The starting design was a helical minibinder of 66 residues, and it had no reliably predicted way of sitting on its target, a META domain-containing protein from Flavobacterium. Every structure and change in binding described here was computed, not measured.

Target sequence: MKTRLLLGILVSAILISCKAKMEETTQNIHRKWMLIQFENFQKETLIEKQCYLDLTDQKNAMANMGCNSLGFVYELKNDNEILFNQGRTTHMYCEDHAIESQFLSIVKTISSYKVKGHKLHLRTNTDKELIFVAEDWY

Starting binder: RRRRFDLFKRFFGNGYPEEFYEELYEYYERYRNGRDEREFRRLLRELFKKYGVERRYYYFMEYLLD

The two are predicted to dock like this:
């Protein structure tokens, strides 16, 4: 009797844990994110340049916005806040560096995030938005 | 029809068999007519896998869904 009851409780706990893991996985920010919306840049240009923000590492972000490899240290707080701090970057010269320059000009103003399924929304402290899609969604 | 192929070749290059571009065009036109996003994503995923398109380019379908 009591052994069967404990097994029932364990099964219920496993099911609850499985649902929590499924929700955490679909809200997982630690993925490679491909940029599909940023200011007035054409979506086709963002895609052609393969612009991305890689958050697969828990502390270090890597990005490429069409020119240099950009490194940052980042923090997550309160399930909706994100802060980027300067890391290392390469210093290549590129004819078309407008996306990278604009991203660098606003990256420290990014203050919040929301993961909606396979999309990442970042917002600046001026309520501007960047939208990404997970590389591994497909 | 010719402009659509130019767009697809701009994104994917000329390195795939002509059948790839023809199938891509067919699935895109079906989506435009039927507006079934889930079917379109599934068909494109299968097409890209069939022809060995690298996964980092799969998100190109986000451009087509607009």
């Amino acid at each position: 009797m009591k052994t069967r009851l404990l097994l029932g409780i364990l099964v219920s706990a496993i099911l609850i844990s499985c649902k929590a893991k499924m929700e955490e996985t679909t809200q997982n920010i630690h993925r490679k994110w491909m940029l599909i919306q940023f200011e007035n840049f054409q979506k086709e240009t963002l895609i052609e340049k393969q612009c991305y923000l890689d958050l697969t590492d828990q502390k270090n972000a890597m990005a490429n916005m069409g020119c240099n490899s950009l490194g940052f240290v980042y923090e997550l707080k309160n399930d909706n806040e994100i802060l980027f701090n300067q890391g290392r970057t390469t210093h290549m010269y590129c004819e078309d560096h407008a996306i990278e320059s604009q991203f660098l000009s606003i990256v420290k103003t990014i203050s919040s995030y929301k993961v909606k399924g396979h999309k990442l929304h970042l917002r600046t402290n001026t309520d501007k938005e960047l939208i990404f899609v997970a590389e591994d969604w497909y | 029809r010719r402009r659509r192929f130019d767009l697809f070749k701009r994104f994917f290059g000329n390195g795939y068999p002509e059948e790839f571009y023809e199938e891509l065009y067919e699935y895109y036109e079906r989506y435009r007519n039927g507006r079934d996003e889930r079917e379109f994503r599934r068909l494109l995923r299968e097409l890209f896998k069939k022809y060995g398109v690298e996964r980092r380019y799969y998100y190109f379908m986000e451009y087509l869904l607009d």

Substitutions always refer to the binder, and each mutant was compared with the parent sequence, the best design up to that point.

## R56→N

The first substitution replaced an arginine in helix 4 whose contacts could not be assigned. The R56→N mutant was predicted to be a worse binder than the parent sequence. It too lacked a settled pose, so no structural reason could be given.

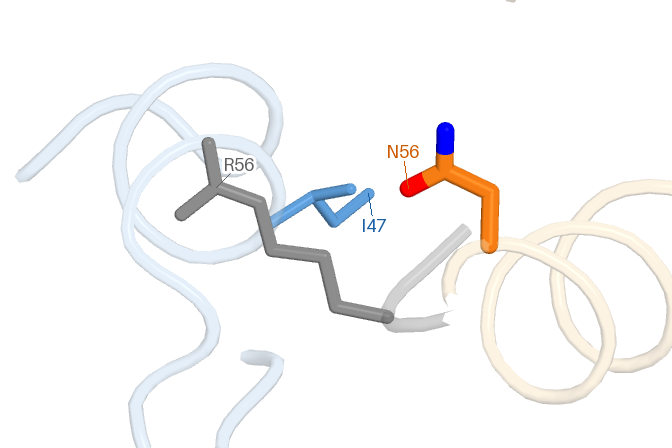
R56→N near target I47, with the old binder laid onto the new pose (old side chain gray, new one orange, target residues blue). Dashes in these pictures mark polar contacts in a single prediction; the text counts only contacts that most of the models share.

## Y59→H

Y59, also in helix 4 and without known partners, became histidine. With Y59→H in place, the target was predicted to be engaged less well. The binder's placement remained uncertain, leaving the loss unexplained.

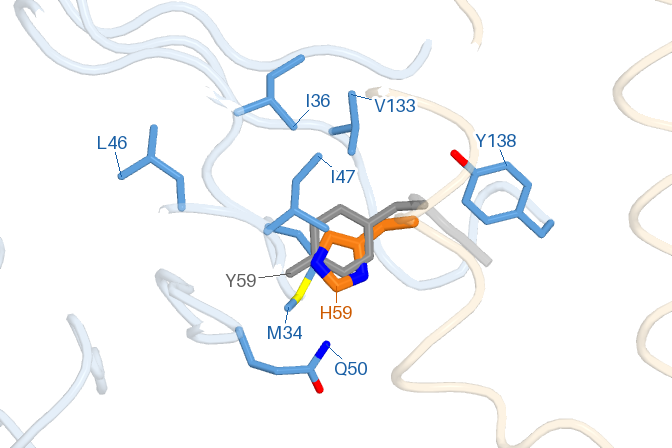
Y59→H among target M34, I36, I47, Q50 and V133.

## R41→Y + Y59→W

This mutant put tyrosine in helix 3 and tryptophan in helix 4, at positions with no defined contacts. The modelled interaction gained strength, and the pair was carried forward. A credible pose emerged: Y41 lay against target H118 and W137, while W59 met target M34, I47, Q50 and E135, with a main-chain hydrogen bond to E135. The aromatic rings probably supplied surface to bury, though neither could be credited alone.

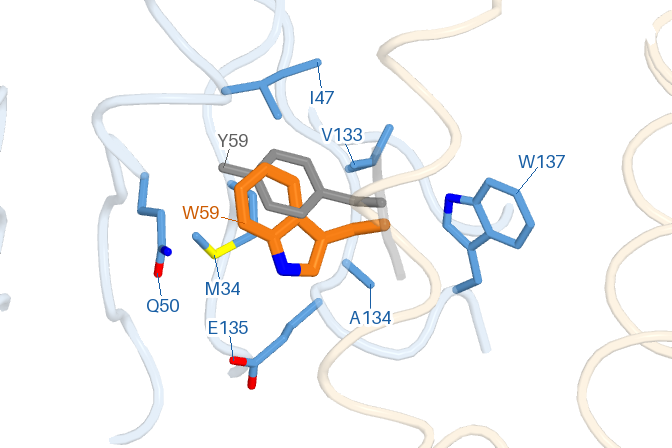
Y59→W with target M34, I47, Q50 and E135.

## R45→E + E62→Q

Binder R45 hydrogen-bonded to the backbone of target W137. E62 touched target I36, V133 and W137, hydrogen-bonding to W137 and, through its backbone, to K43. The predicted outcome was a large loss of binding. No dependable pose survived, perhaps because both bonds to W137 were disturbed.

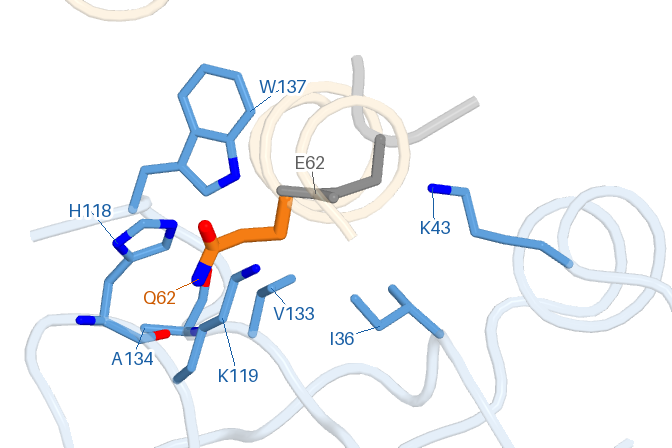
E62→Q laid onto the earlier pose, with target I36, K43, V133 and W137.

## M61→I + E62→D

These helix 4 neighbours both rested on target W137, with E62 also reaching I36, K43 and V133. The mutant was computed to be a far worse binder and could not be placed reliably. Aspartate kept the charge but may have been too short, or the branched isoleucine may have fitted poorly.

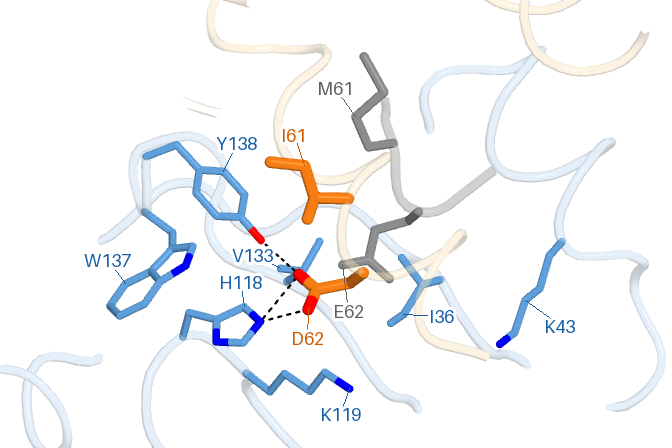
M61→I + E62→D with target I36, K43, V133 and W137.

## F48→R

F48 in helix 3 leaned on target W137. With arginine there, predicted engagement was much poorer, and the pose became uncertain. A charge in place of the hydrophobic ring plausibly upset packing against the target or within the binder.

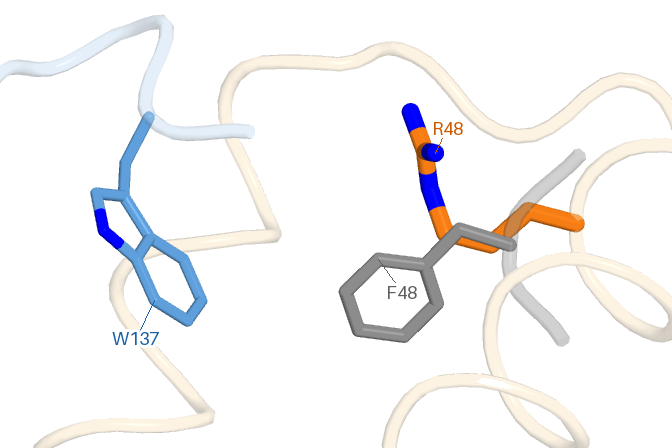
F48→R beside target W137.

## L44→M + F60→K

L44 in helix 3 touched target W137, and F60 in helix 4 touched target Q50. The modelled interaction became far stronger, and this mutant became the parent sequence. M44 made no lasting target contact, while K60 lay along target I47 and Q50.

Elsewhere, binder R10 formed salt bridges with target E44 and E48, and F11 settled against E44. The bridges from binder R4 to target E44 and binder E37 to target K119 disappeared, as did the R45 hydrogen bond. The gain may therefore have come from a reseating of the binder, with lysine suiting the acidic target helix, but the substitutions were not tested separately.

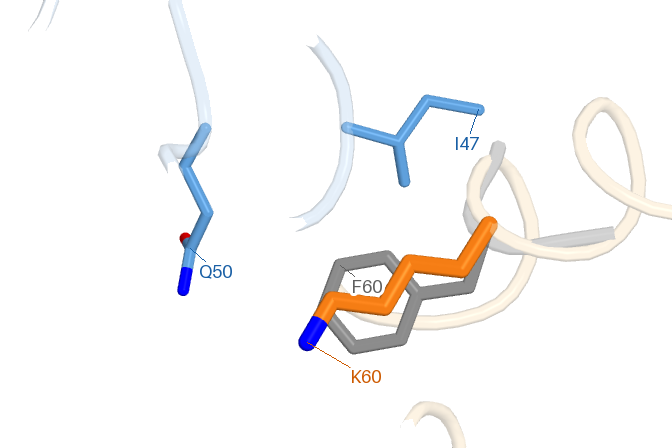
F60→K with target I47 and Q50.

## L7→V

L7 in helix 1 had no persistent contact with the target. Shortening it to valine brought no real change in predicted binding, and leucine stayed. V7 made no steady contact either, which probably explained the tolerance.

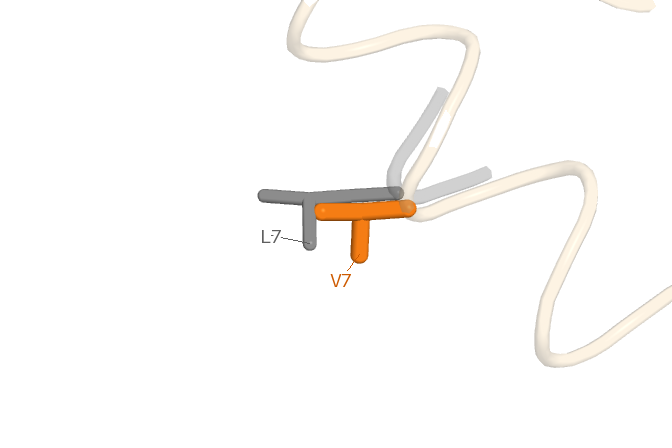
L7→V, with no target residue close enough to draw.

## Y58→V + W59→L

Y58 lay against target Y138, and W59 spanned target M34, I47, Q50, V133 and Y138. The mutant was predicted to bind far worse than the parent sequence and had no stable placement. Smaller aliphatic side chains presumably could not cover the surface the rings had occupied.

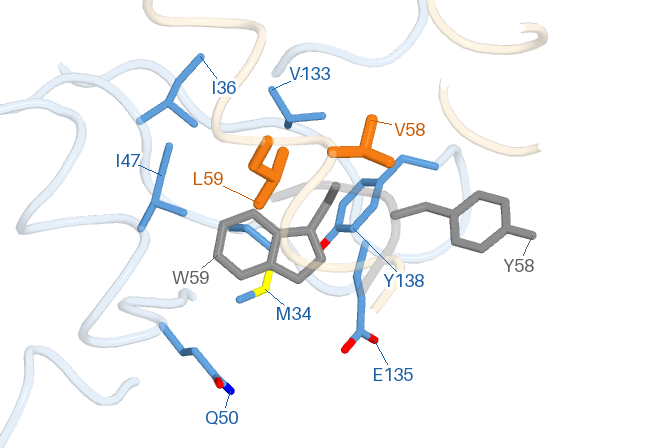
Y58→V + W59→L with target M34, I47, Q50, V133 and Y138.

## Y41→R + F48→R

Y41 hydrogen-bonded to target H118 and nestled against H118, W137 and Y138, while F48 no longer touched the target consistently. With both arginines in place, the target was expected to be engaged far less well. The pose was lost, possibly for want of the Y41 ring, although F48→R had already been damaging alone.

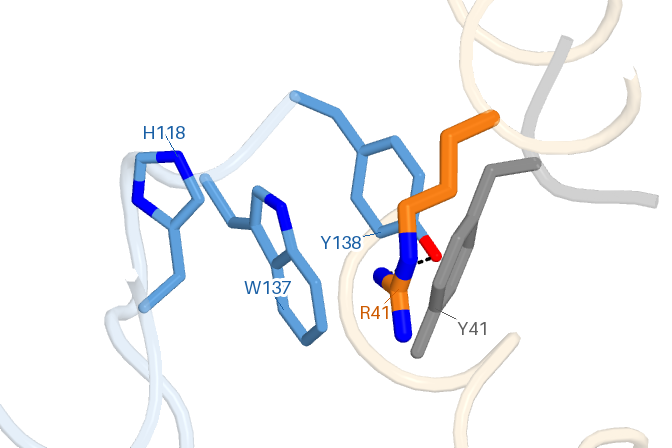
Y41→R with target H118, W137 and Y138.

## Y41→M + Y63→K

Here Y41, the partner of target H118, W137 and Y138, changed along with Y63, which rested on target E44. The computed interaction weakened greatly, leaving no trustworthy pose. Methionine lacked tyrosine's ring and hydroxyl, and any attraction between K63 and target E44 apparently could not compensate.

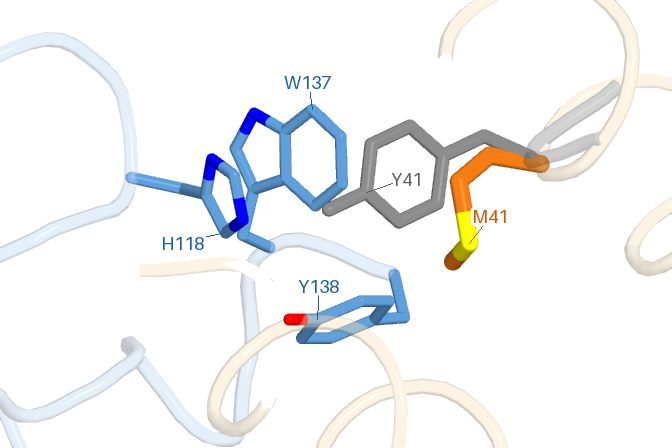
Y41→M laid onto the earlier pose, with target H118, W137 and Y138.

## M61→V + E62→Q

M61 touched target Y138. E62 hydrogen-bonded to target H118 and Y138, contacted V133, and bound K43 through its backbone. The result was a large predicted loss of binding. V61 met target W137 instead, and Q62 lay against I36 and V133, keeping only the backbone hydrogen bond. Binder Y58 picked up W137, while Y41, R55 and W59 all lost Y138, suggesting that the arrangement around that target tyrosine had come apart.

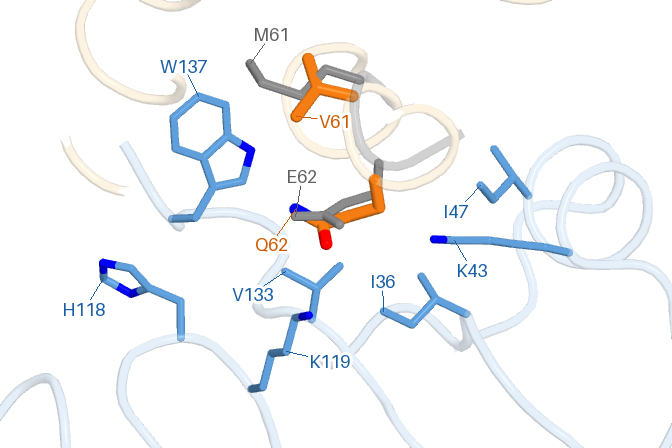
M61→V + E62→Q with target I36, K43, V133 and W137.

## Y58→M

Y58, which sat against target Y138, was now changed alone. The mutant was modelled as a far worse binder. M58 still reached Y138, and binder Y63 gained target K43 and I47, but Y41 lost target H118 and M61 lost Y138. The ring at 58 therefore seemed to help hold its neighbours in register.

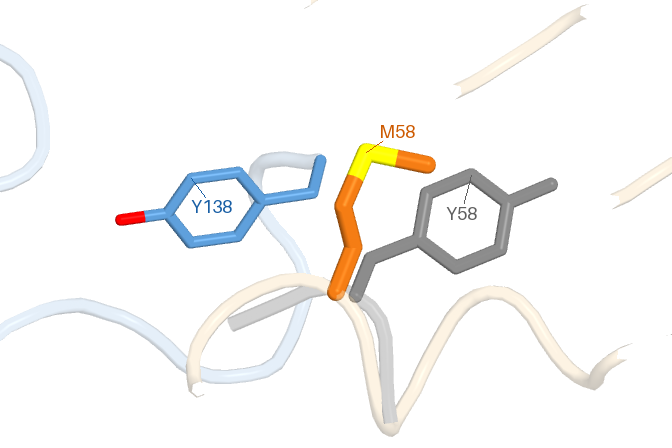
Y58→M beside target Y138.

## Y58→E + E62→G

Both old residues contacted target Y138, with E62 also engaging H118, V133 and K43. With these substitutions, predicted engagement fell steeply and no clear pose remained. Removing the ring and the hydrogen-bonding side chain probably released Y138, and glycine may also have loosened helix 4.

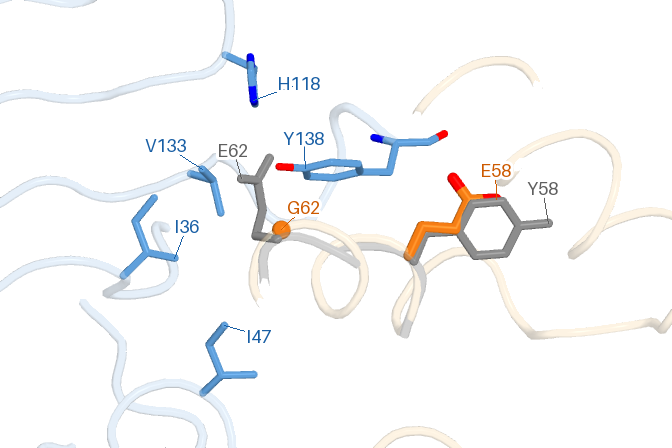
Y58→E + E62→G laid onto the earlier pose, with target H118, V133 and Y138.

## M61→I + E62→K

M61 lay on target Y138, and E62 supplied hydrogen bonds to target H118, Y138 and K43. The predicted interaction lost strength against the parent sequence. I61 made no steady contact, K62 touched only target W137, and Y41 let go of H118. Binder R10 lost its bridge to target E44 but gained contacts with T45 and E48, and L7 reached E44. Reversing the charge at 62 likely helped disrupt the network around H118.

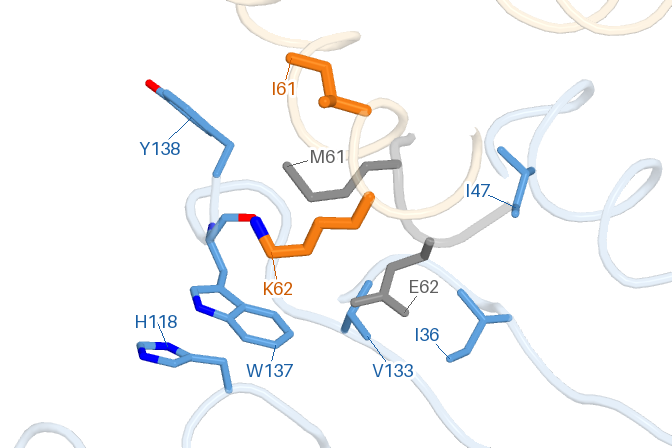
M61→I + E62→K with target H118, V133, W137 and Y138.

## D66→E

The binder's terminal D66 only grazed target K43. Computed binding was essentially unchanged by D66→E, which was not kept. E66 brushed K43 just as lightly, so the extra length apparently added little.

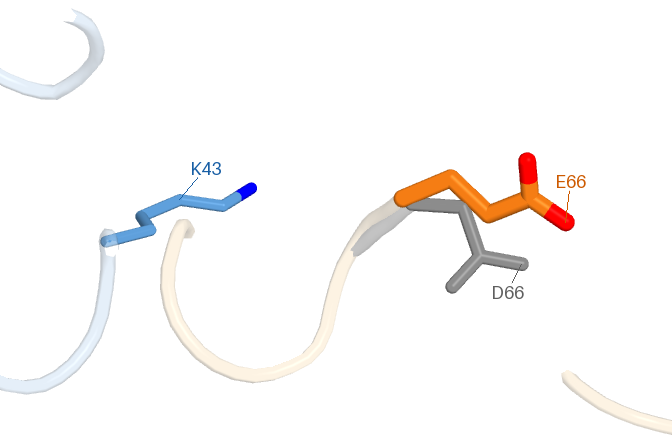
D66→E near target K43, with the old binder laid onto the new pose.

## Y41→V + W59→N

Y41 held target H118, W137 and Y138, and W59 covered the patch around target M34, I47 and V133. The mutant was predicted to be a much poorer binder, without a convincing pose. A small valine and a polar asparagine probably left too little surface to bury.

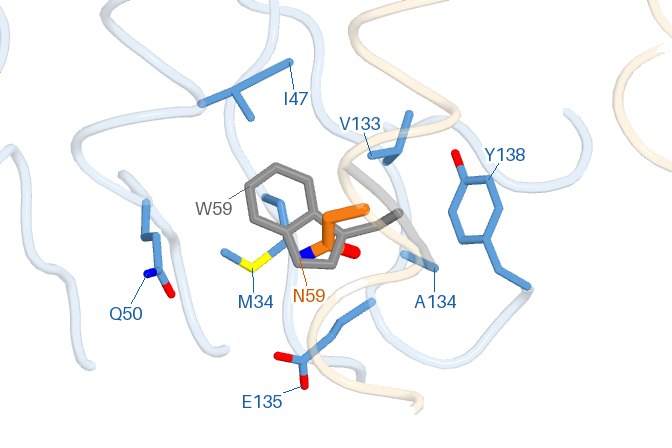
W59→N laid onto the earlier pose, with target M34, I47, Q50, V133 and Y138.

## Y63→V

Y63 in helix 4 rested against target E44. With valine in place, the target was predicted to be engaged better, and Y63→V joined the parent sequence. V63 touched both E44 and I47, although binder R10 lost its salt bridge to E44. The compact hydrophobic side chain perhaps fitted the target helix more closely.

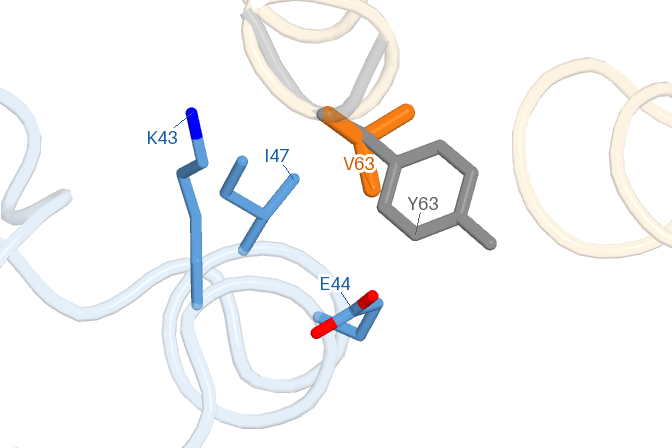
Y63→V with target K43, E44 and I47.

## W59→I + K60→L

W59 contacted target M34, I47, Q50, V133, E135 and Y138, and K60 lay along I47 and Q50. The modelled interaction lost a great deal of strength. I59 retained only M34, V133 and Y138, and L60 scarcely reached I47. Binder L7 gained target E44, but R10 lost its E48 bridge, F11 left E44 and I47, and R4 approached the like-charged K43. The shorter side chains seemed to loosen the hold on the whole target helix.

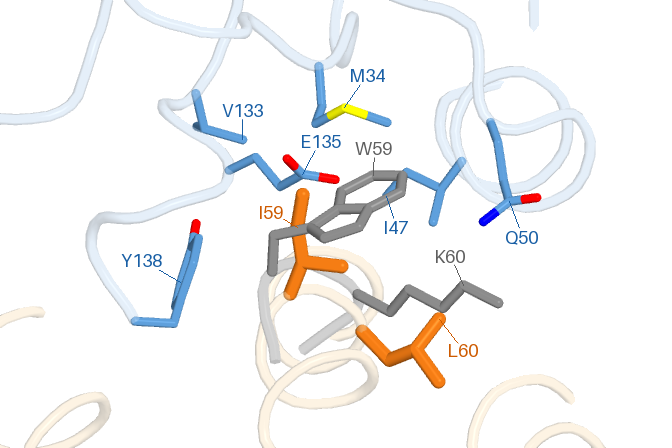
W59→I + K60→L with target M34, I47, Q50, V133 and Y138.

## The best design and what the target favored

The best design carried R41→Y + L44→M + Y59→W + F60→K + Y63→V. It had a well-defined modelled interface and was predicted to bind far better than the start.

Final sequence: RRRRFDLFKRFFGNGYPEEFYEELYEYYERYRNGRDEREFYRLMRELFKKYGVERRYYWKMEVLLD

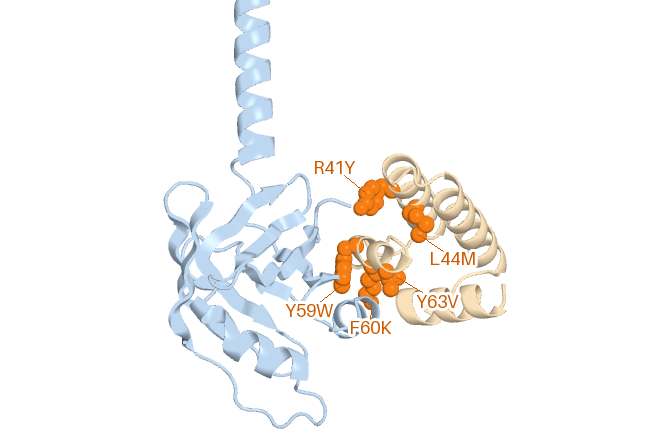
The final complex, with the target pale blue, the binder pale orange and side chains that differ from the start as orange spheres.

The predictions favored an interface carried by helix 4, with help from helices 3 and 1. At its centre was a broad tryptophan at binder position 59, covering target M34, I47 and V133. Around target Y138 they favored tyrosines at 41 and 58, methionine at 61 and glutamate at 62, with Y41 and E62 hydrogen-bonding to target H118. The evidence for Y58 came from a single substitution, whereas that for Y41, W59, M61 and E62 came from pairs.

Along the target helix bearing E44, I47 and E48, the favored binder offered a compact valine at 63, lysine at 60, phenylalanine at 11 and an arginine at 10 to pair with E48. Conservative changes at binder positions 7 and 66 made little difference. The predictions argued against replacing the aromatics at 41, 58 and 59, against shortening, neutralizing or reversing E62, and against putting arginine in place of F48.